The site on large ribosomal subunit protein uL23 posed a problem of mixed chemistry: greasy leucine, phenylalanine and valine side chains lay among aspartates and arginines. An antibody Fv had to cover the former while accommodating both kinds of charge.

Target: MPSFDPRDLADLVRRPIVTEKATILMEQNKYTFEVIPKASKPEIKAAIEDLFQVKVVKVNTNLPPRKKRRVGKFIGYKPQYKRAIVTVAPGDEDKIRQVLFPEV

Starting Fv: VH: EVQLQQSGADLVKPGASVKLSCTASGFTFTPHFYHWVKQRPEQGLEWIGRILPLNGKTKYDPKFQGKATITTDTSSNTAYLQLSSLTSEDTAVYYCASIKIGSDPENSYWGQGTSVTVSS VL: DIQMTQSPASLSASVGETVTITCRASGNIDGELAWYQQKQGKSPQLLVYSADNLADGVPSRFSGSGSGTQYSLKINSLQPEDFGSYYCQHPLVSSWTFGGGTKLEIK

Predicted complex (target, then binder):
Amino acid sequence: MPSFDPRDLADLVRRPIVTEKATILMEQNKYTFEVIPKASKPEIKAAIEDLFQVKVVKVNTNLPPRKKRRVGKFIGYKPQYKRAIVTVAPGDEDKIRQVLFPEV
Amino acid sequence: EVQLQQSGADLVKPGASVKLSCTASGFTFTPHFYHWVKQRPEQGLEWIGRILPLNGKTKYDPKFQGKATITTDTSSNTAYLQLSSLTSEDTAVYYCASIKIGSDPENSYWGQGTSVTVSS
Amino acid sequence: DIQMTQSPASLSASVGETVTITCRASGNIDGELAWYQQKQGKSPQLLVYSADNLADGVPSRFSGSGSGTQYSLKINSLQPEDFGSYYCQHPLVSSWTFGGGTKLEIK
């Protein structure tokens, strides 16, 4: 594993995305996450593998444009998140899916 | 129903150790972080550390390195906090709290707290 | 590491008043801030997450706001049951940081 910044790798991953499109991707063993904008593909792979104890074979990322936020007469920016689509090796589906689905 | 049940109050002598428990029910144990939080009498909340049973990894606040040890037993759905070399500064209520990986704090659960009293 | 500075440390107010508690982070936390209420002898209860989202079951008289390093909890029209302590929290996935707390006493 490459040596990373002393920050905890788990903090790179914000939350899973469970939209209808993301749910369809899970049929292809692809799982969508919000990650911090500065996270690289190798860092995201390492974080997901560490958190879920799965093997990641591919990471695709997308960084949407920043959205402005108005607070009174001041203009700032809304928090920005990068989207990552993580492809998990066959056989590891249950480990990652137990996090993505509600408790039953 | 979802529950974190903590062990009962403990009265201990200085220099001893104590091991507190936090048992989860109503949800899958391993994909949750289990956090421990200290609150001295009339004081604020202090984060001690946490464990993720799914990967077995711990992290501690530097103030509690060497004082606290966090472990789990997945067969009993229980997280533990061990405190060593107890002093009067360790007199506090200790809370456990759980949150699923990647969830918002809205989906966190808190135990009822365990009172530890260290006296001569 | 991010430190949270909460103010005021204590506050007295009458039923029906509006109060504001503030929390300042030592660095940008991008809205990752929660507010908790703790009544005497009870565990903390979540009020607000992600700076401005009310947790389920929390009365609408509570509201959170802020961005960057500056965040606030506002309580409109205080009720007797609002007595207690309030804490802000910066919850990273792997670790938590609490503010020093605010003790709210109802006159």

Every structure and outcome here came from computation, with no experimental confirmation. H: and L: mark the antibody's heavy and light chains, each numbered sequentially, and unprefixed residues belong to the target. Each candidate was built on and compared with the current lead, initially the starting Fv, and only improvements were kept.

## Candidate 1: CDR-L1

L:p.Gly31Tyr replaced a glycine with no steady target contact. Introducing it gave no shift in predicted binding. The ring settled against Pro79, apparently adding little.

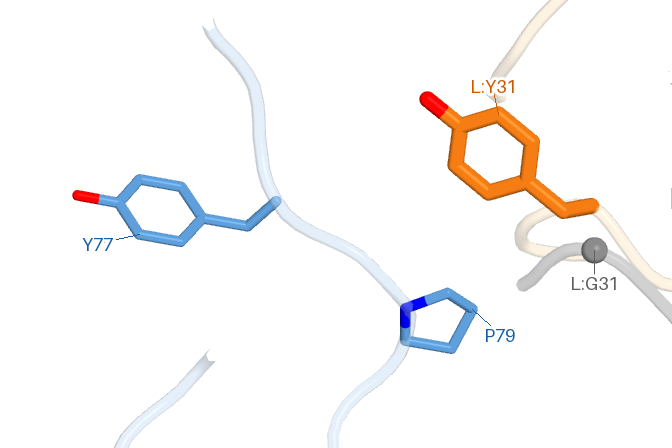
L:p.Gly31Tyr near Tyr77 and Pro79, with the old side chain gray, the new one orange and target residues blue. Dashes in these pictures mark polar contacts in a single prediction; a bond that most other predictions lack is treated as absent in the text.

## Candidate 2: CDR-H3 and CDR-L1

Next came H:p.Gly102Leu, where glycine grazed Arg14, Arg15 and Pro16, together with L:p.Gly31Tyr. The pair helped predicted binding and became the current lead. H:Leu102 nestled against Val13, Pro16, Phe33, Leu51 and Phe52, while L:Tyr31 again met Pro79. Since tyrosine alone had been neutral, the gain probably came from leucine filling a hydrophobic hollow.

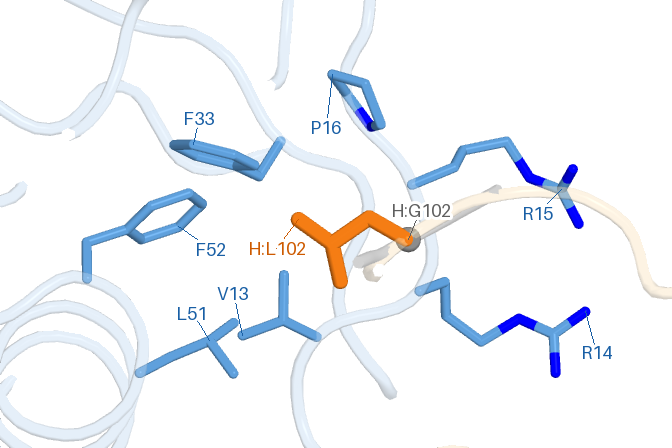
H:p.Gly102Leu among Val13, Pro16, Phe33, Leu51 and Phe52.

## Candidate 3: the end of CDR-H3

H:p.Ser108Gly removed a side chain with no lasting hold on the target. Modelled in complex, the variant seemed no different as a binder. Glycine made no contact either.

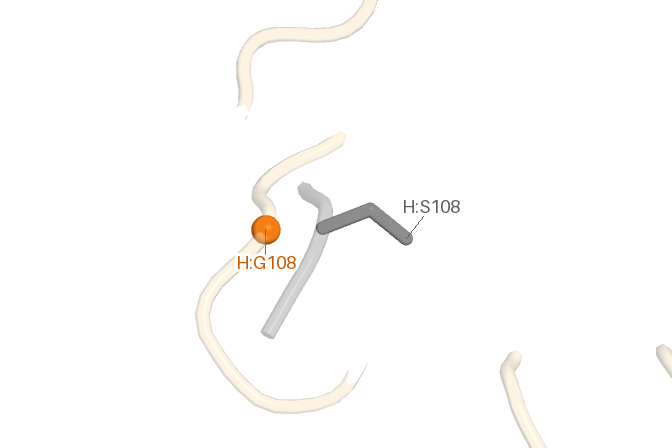
H:p.Ser108Gly, with no target residue close enough to draw.

## Candidate 4: the middle of CDR-H3

H:p.Ser103Gly removed another serine without a steady contact. This one strengthened the predicted interaction and gave a new lead. Glycine stayed clear of the target, but H:Phe33 and H:Leu52 now reached Leu51, while H:Asp104 lost its salt bridge to Arg15. Extra backbone freedom may have let the loops seat better.

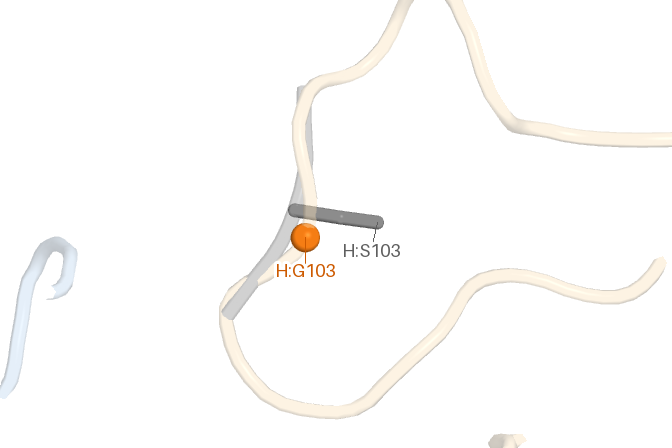
H:p.Ser103Gly, with no target residue within drawing range.

## Candidate 5: CDR-H2 and CDR-H3

H:p.Leu54Thr altered a residue resting on Phe52 and Gln53, and H:p.Ile101Tyr one touching Leu51, Phe52 and Val99. Following these mutations, predicted binding was sharply reduced. The pose shifted, and both newcomers only brushed the target. Losing two aliphatic contacts with Phe52 probably hurt, though their shares could not be separated.

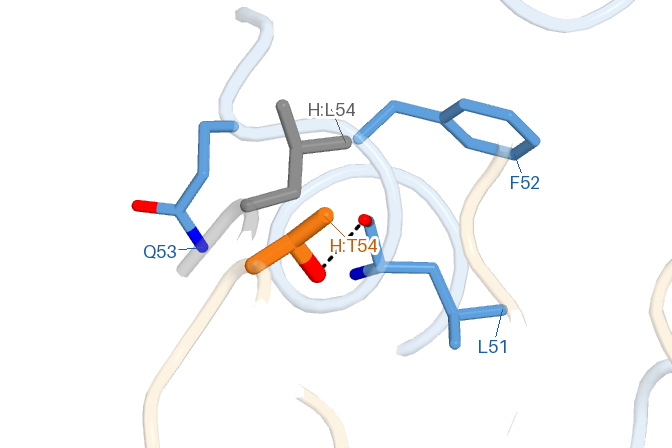
H:p.Leu54Thr near Leu51, Phe52 and Gln53.

## Candidate 6: CDR-H2

H:p.Asn55Thr replaced an asparagine that hydrogen-bonded to the Asp50 backbone and leaned on Gln53. Swapping it in left a weaker predicted binder. Threonine kept the Gln53 contact but lost the hydrogen bond, probably for lack of reach.

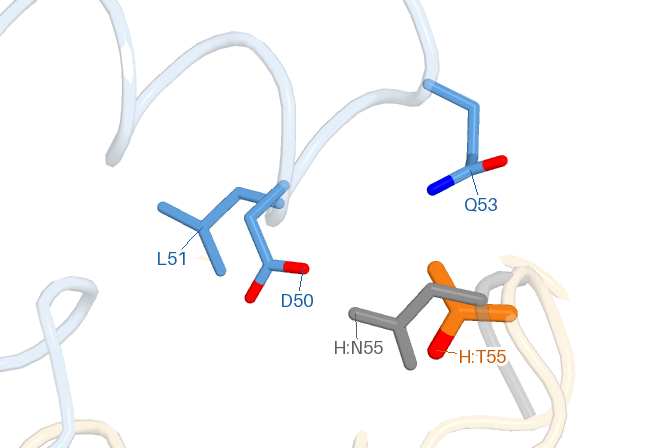
H:p.Asn55Thr beside Asp50, Leu51 and Gln53.

## Candidate 7: two heavy-chain leucines

H:p.Leu52Gln changed a contact with Leu51, and H:p.Leu102Met one with Val13, Phe33 and Phe52. Introducing both brought a decline in predicted binding. Glutamine bonded to the Leu51 backbone, while methionine kept Val13 but traded the phenylalanines for Arg15 and Pro16. Poorer hydrophobic burial at either position could explain it.

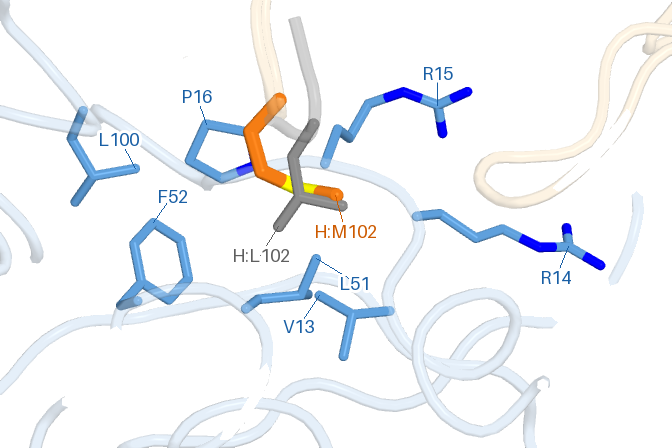
H:p.Leu102Met among Val13, Arg15, Pro16 and Phe52.

## Candidate 8: both CDR3 loops

H:p.Ile101Val shortened the residue touching Leu51, Phe52 and Val99. L:p.Val93Tyr enlarged one that lay on Ala10 and bonded through its backbone to Asp11. Together they badly hurt predicted binding. Tyrosine kept that bond and added one to the Arg14 backbone, but left Ala10. H:Val101, H:Phe33 and H:Leu52 all lost Leu51, a plausible cause that neither mutation could be singled out for.

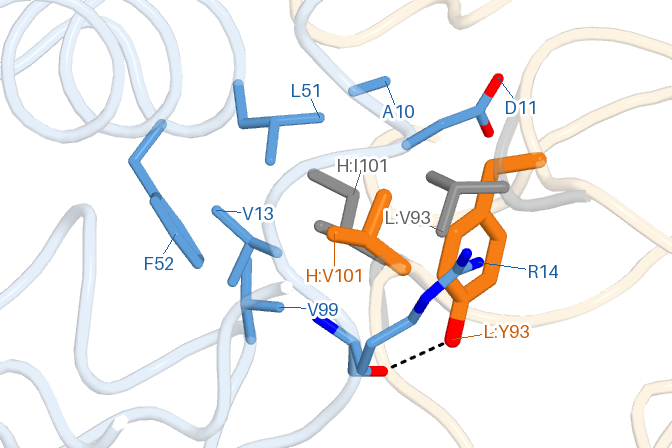
L:p.Val93Tyr and H:p.Ile101Val with Ala10, Asp11, Arg14, Leu51, Phe52 and Val99.

## Candidate 9: both CDR1 loops

H:p.Pro31Phe changed a contact with Val99, and L:p.Tyr31Phe one with Arg69 and Pro79. The modelled variant seemed to bind about as well as the current lead. H:Phe31 covered Gln98 and Val99, and L:Phe31 met Lys78 and Pro79, suggesting that the tyrosine hydroxyl was dispensable.

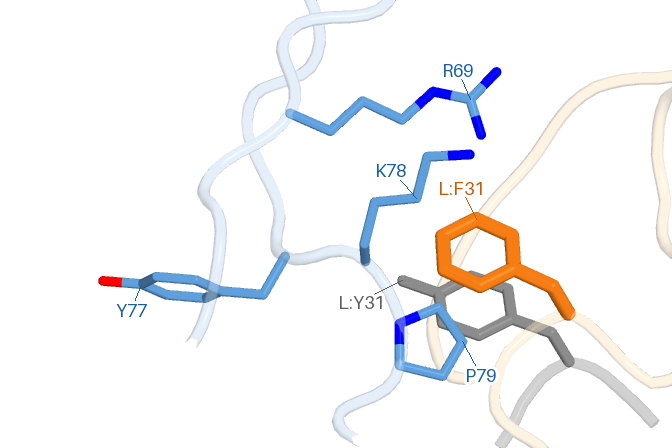
L:p.Tyr31Phe near Arg69, Lys78 and Pro79.

## Candidate 10: CDR-H1

H:p.Phe27Trp enlarged a ring that only skimmed Glu103. It left the predicted interaction essentially alone. Tryptophan remained just as marginal a contact.

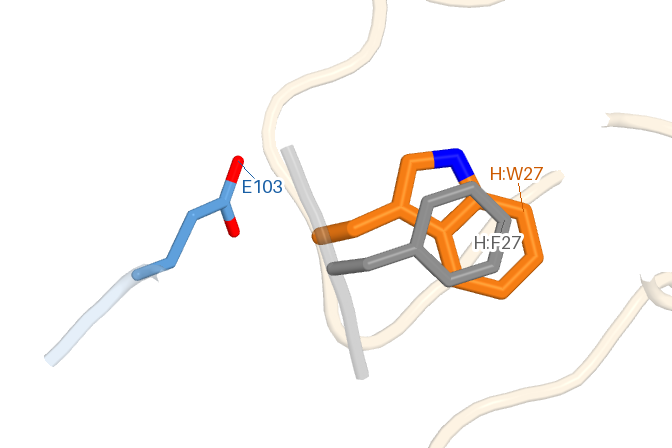
H:p.Phe27Trp near Glu103.

## Candidate 11: two reversions

H:p.Leu102Gly removed the side chain against Val13, Phe33 and Phe52, and L:p.Tyr31Gly the one against Arg69 and Pro79. Following the reversions, predicted binding fell steeply. Neither glycine held a firm contact. Given candidates 1 and 2, the emptied hollow around H:Gly102 was the likelier cause.

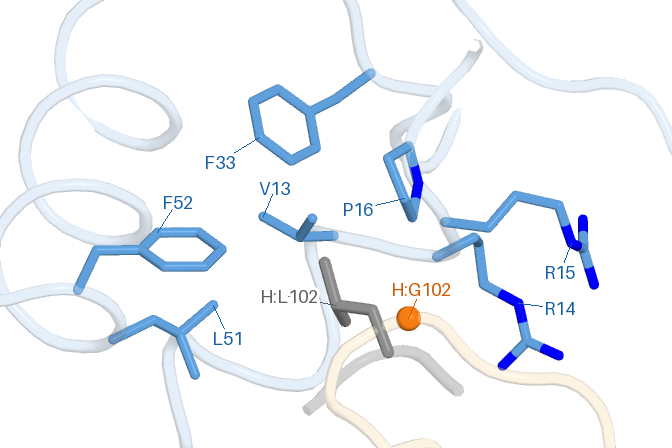
H:p.Leu102Gly among Val13, Pro16, Phe33 and Phe52.

## Candidate 12: CDR-L2

L:p.Asp52Thr replaced the salt-bridge partner of Arg69. The swap left an about equally good predicted binder, although threonine made no steady contact. Water may compete well for such a charge pair, making it worth little.

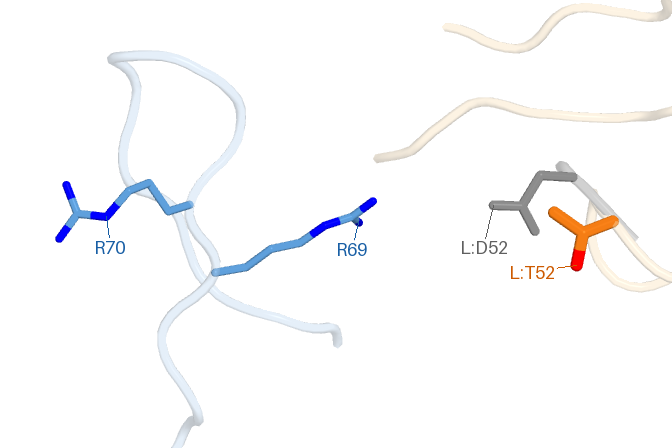
L:p.Asp52Thr near Arg69 and Arg70.

## Candidate 13: CDR-L1 and CDR-L3

L:p.Asp30Gly removed a contact with Pro79. L:p.Ser94Tyr replaced a serine that touched Asp8 and bonded to Asp11 through both backbone and side chain. Introducing them brought a large decline in predicted binding. Glycine lost Pro79, and tyrosine lay against Ala10 and Asp11 without either hydrogen bond. A bulky ring probably suited this acidic spot poorly, though the glycine may have contributed.

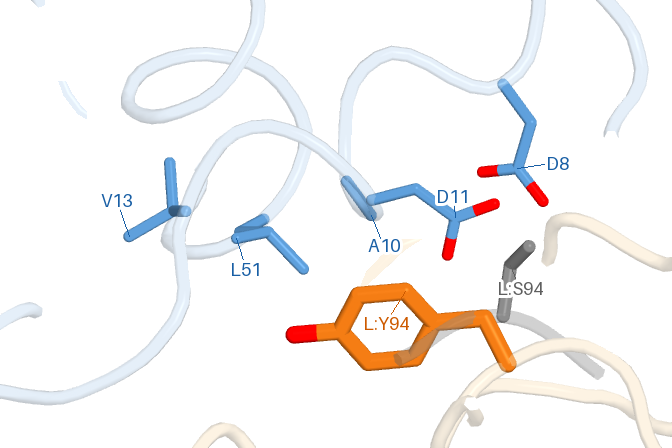
L:p.Ser94Tyr beside Asp8, Ala10 and Asp11.

## Candidate 14: two CDR-H2 positions

H:p.Leu52Phe enlarged the residue on Leu51, and H:p.Asn55Gln lengthened the one holding the Asp50 backbone and Gln53. The pair hurt predicted binding severely. Phenylalanine kept Leu51 and glutamine bonded to both the backbone and side chain of Asp50, but left Gln53. H:Phe33 and H:Lys57 lost their packing, so the added bulk may have displaced neighbours.

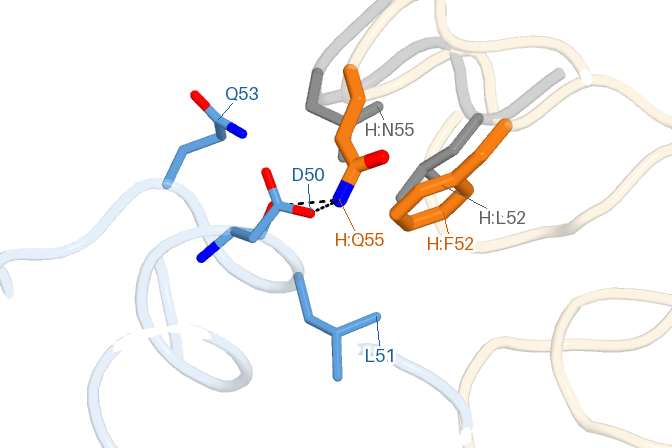
H:p.Asn55Gln and H:p.Leu52Phe with Asp50, Leu51 and Gln53.

## Candidate 15: CDR-H2 and CDR-L1

H:p.Asn55Arg again changed the partner of Asp50 and Gln53, while L:p.Glu32Lys reversed a charge paired with Arg14 and Arg15. The modelled variant seemed a far weaker binder. H:Arg55 gained a salt bridge to Asp50, but L:Lys32 lost both of its bridges and put a positive charge beside Arg14. That repulsion was a likely contributor, though it was never tested alone.

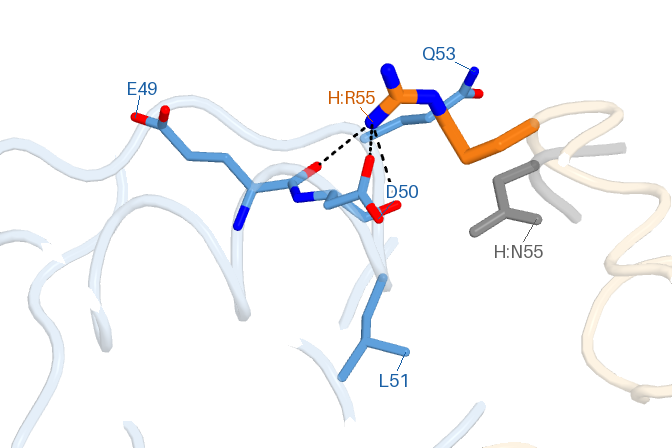
H:p.Asn55Arg near Glu49, Asp50 and Gln53.

## Candidate 16: CDR-H1 and CDR-H3

H:p.Gly26Tyr replaced a glycine at the fringe of Glu103, and H:p.Lys100Phe a lysine that lay on Val99 and bonded to its backbone. Together they greatly weakened the predicted interaction. Tyrosine found no steady partner. Phenylalanine still touched Val99 but could not donate the hydrogen bond, which may explain part of the drop.

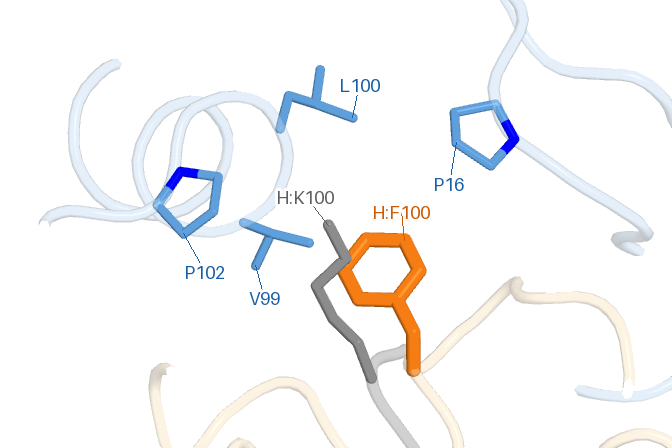
H:p.Lys100Phe near Val99, Leu100 and Pro102.

## Candidate 17: the start of CDR-H3

H:p.Lys100Arg changed the same partner of Val99. Following this mutation, predicted binding was essentially unaltered. Arginine kept the packing and the hydrogen bond to the Val99 backbone and also reached Pro102, so either long donor appeared to serve.

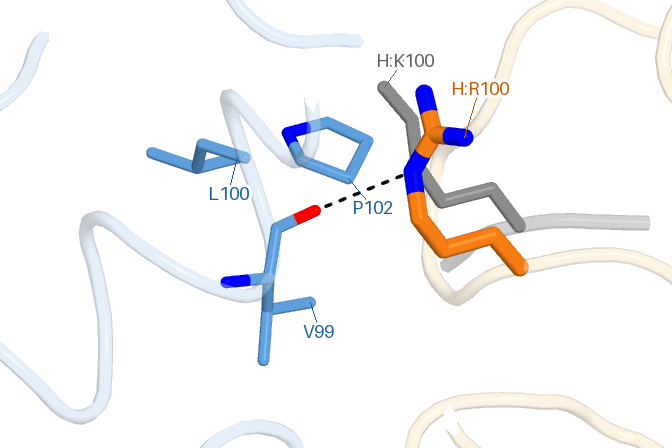
H:p.Lys100Arg beside Val99, Leu100 and Pro102.

## What the predictions favored

The best design was candidate 4, carrying H:p.Gly102Leu, H:p.Ser103Gly and L:p.Gly31Tyr. It was predicted to bind far better than the starting Fv, with moderate confidence in the modelled interface.

Final Fv: VH: EVQLQQSGADLVKPGASVKLSCTASGFTFTPHFYHWVKQRPEQGLEWIGRILPLNGKTKYDPKFQGKATITTDTSSNTAYLQLSSLTSEDTAVYYCASIKILGDPENSYWGQGTSVTVSS VL: DIQMTQSPASLSASVGETVTITCRASGNIDYELAWYQQKQGKSPQLLVYSADNLADGVPSRFSGSGSGTQYSLKINSLQPEDFGSYYCQHPLVSSWTFGGGTKLEIK

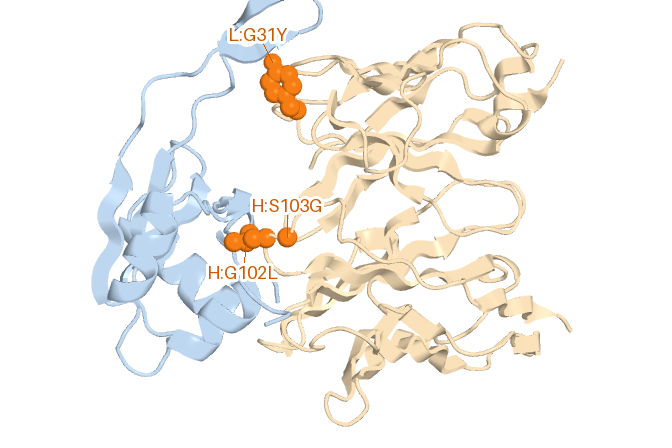
The final complex, with the target pale blue, the binder pale orange and side chains that differ from the start as orange spheres.

The predictions favored aliphatic cover for the target's hydrophobic patch: H:Leu102 against Val13, Phe33 and Phe52, with flexible H:Gly103 next door, and H:Ile101, H:Leu52 and H:Leu54 around Leu51 and Phe52. Around that core they favored well-fitted polar partners: H:Asn55 for the Asp50 backbone, lysine or arginine at H:100 for the Val99 backbone, small L:Ser94 for Asp11, and acidic L:Glu32 facing Arg14 and Arg15. Several of these preferences rested on paired mutations and so remained tentative.

Peripheral rings and the Arg69 salt bridge made little predicted difference. The changes to avoid were those that uncovered the hydrophobic patch, crowded CDR-H2, gave up the hydrogen bonds to Asp11, Asp50 or Val99, or brought positive charge near Arg14.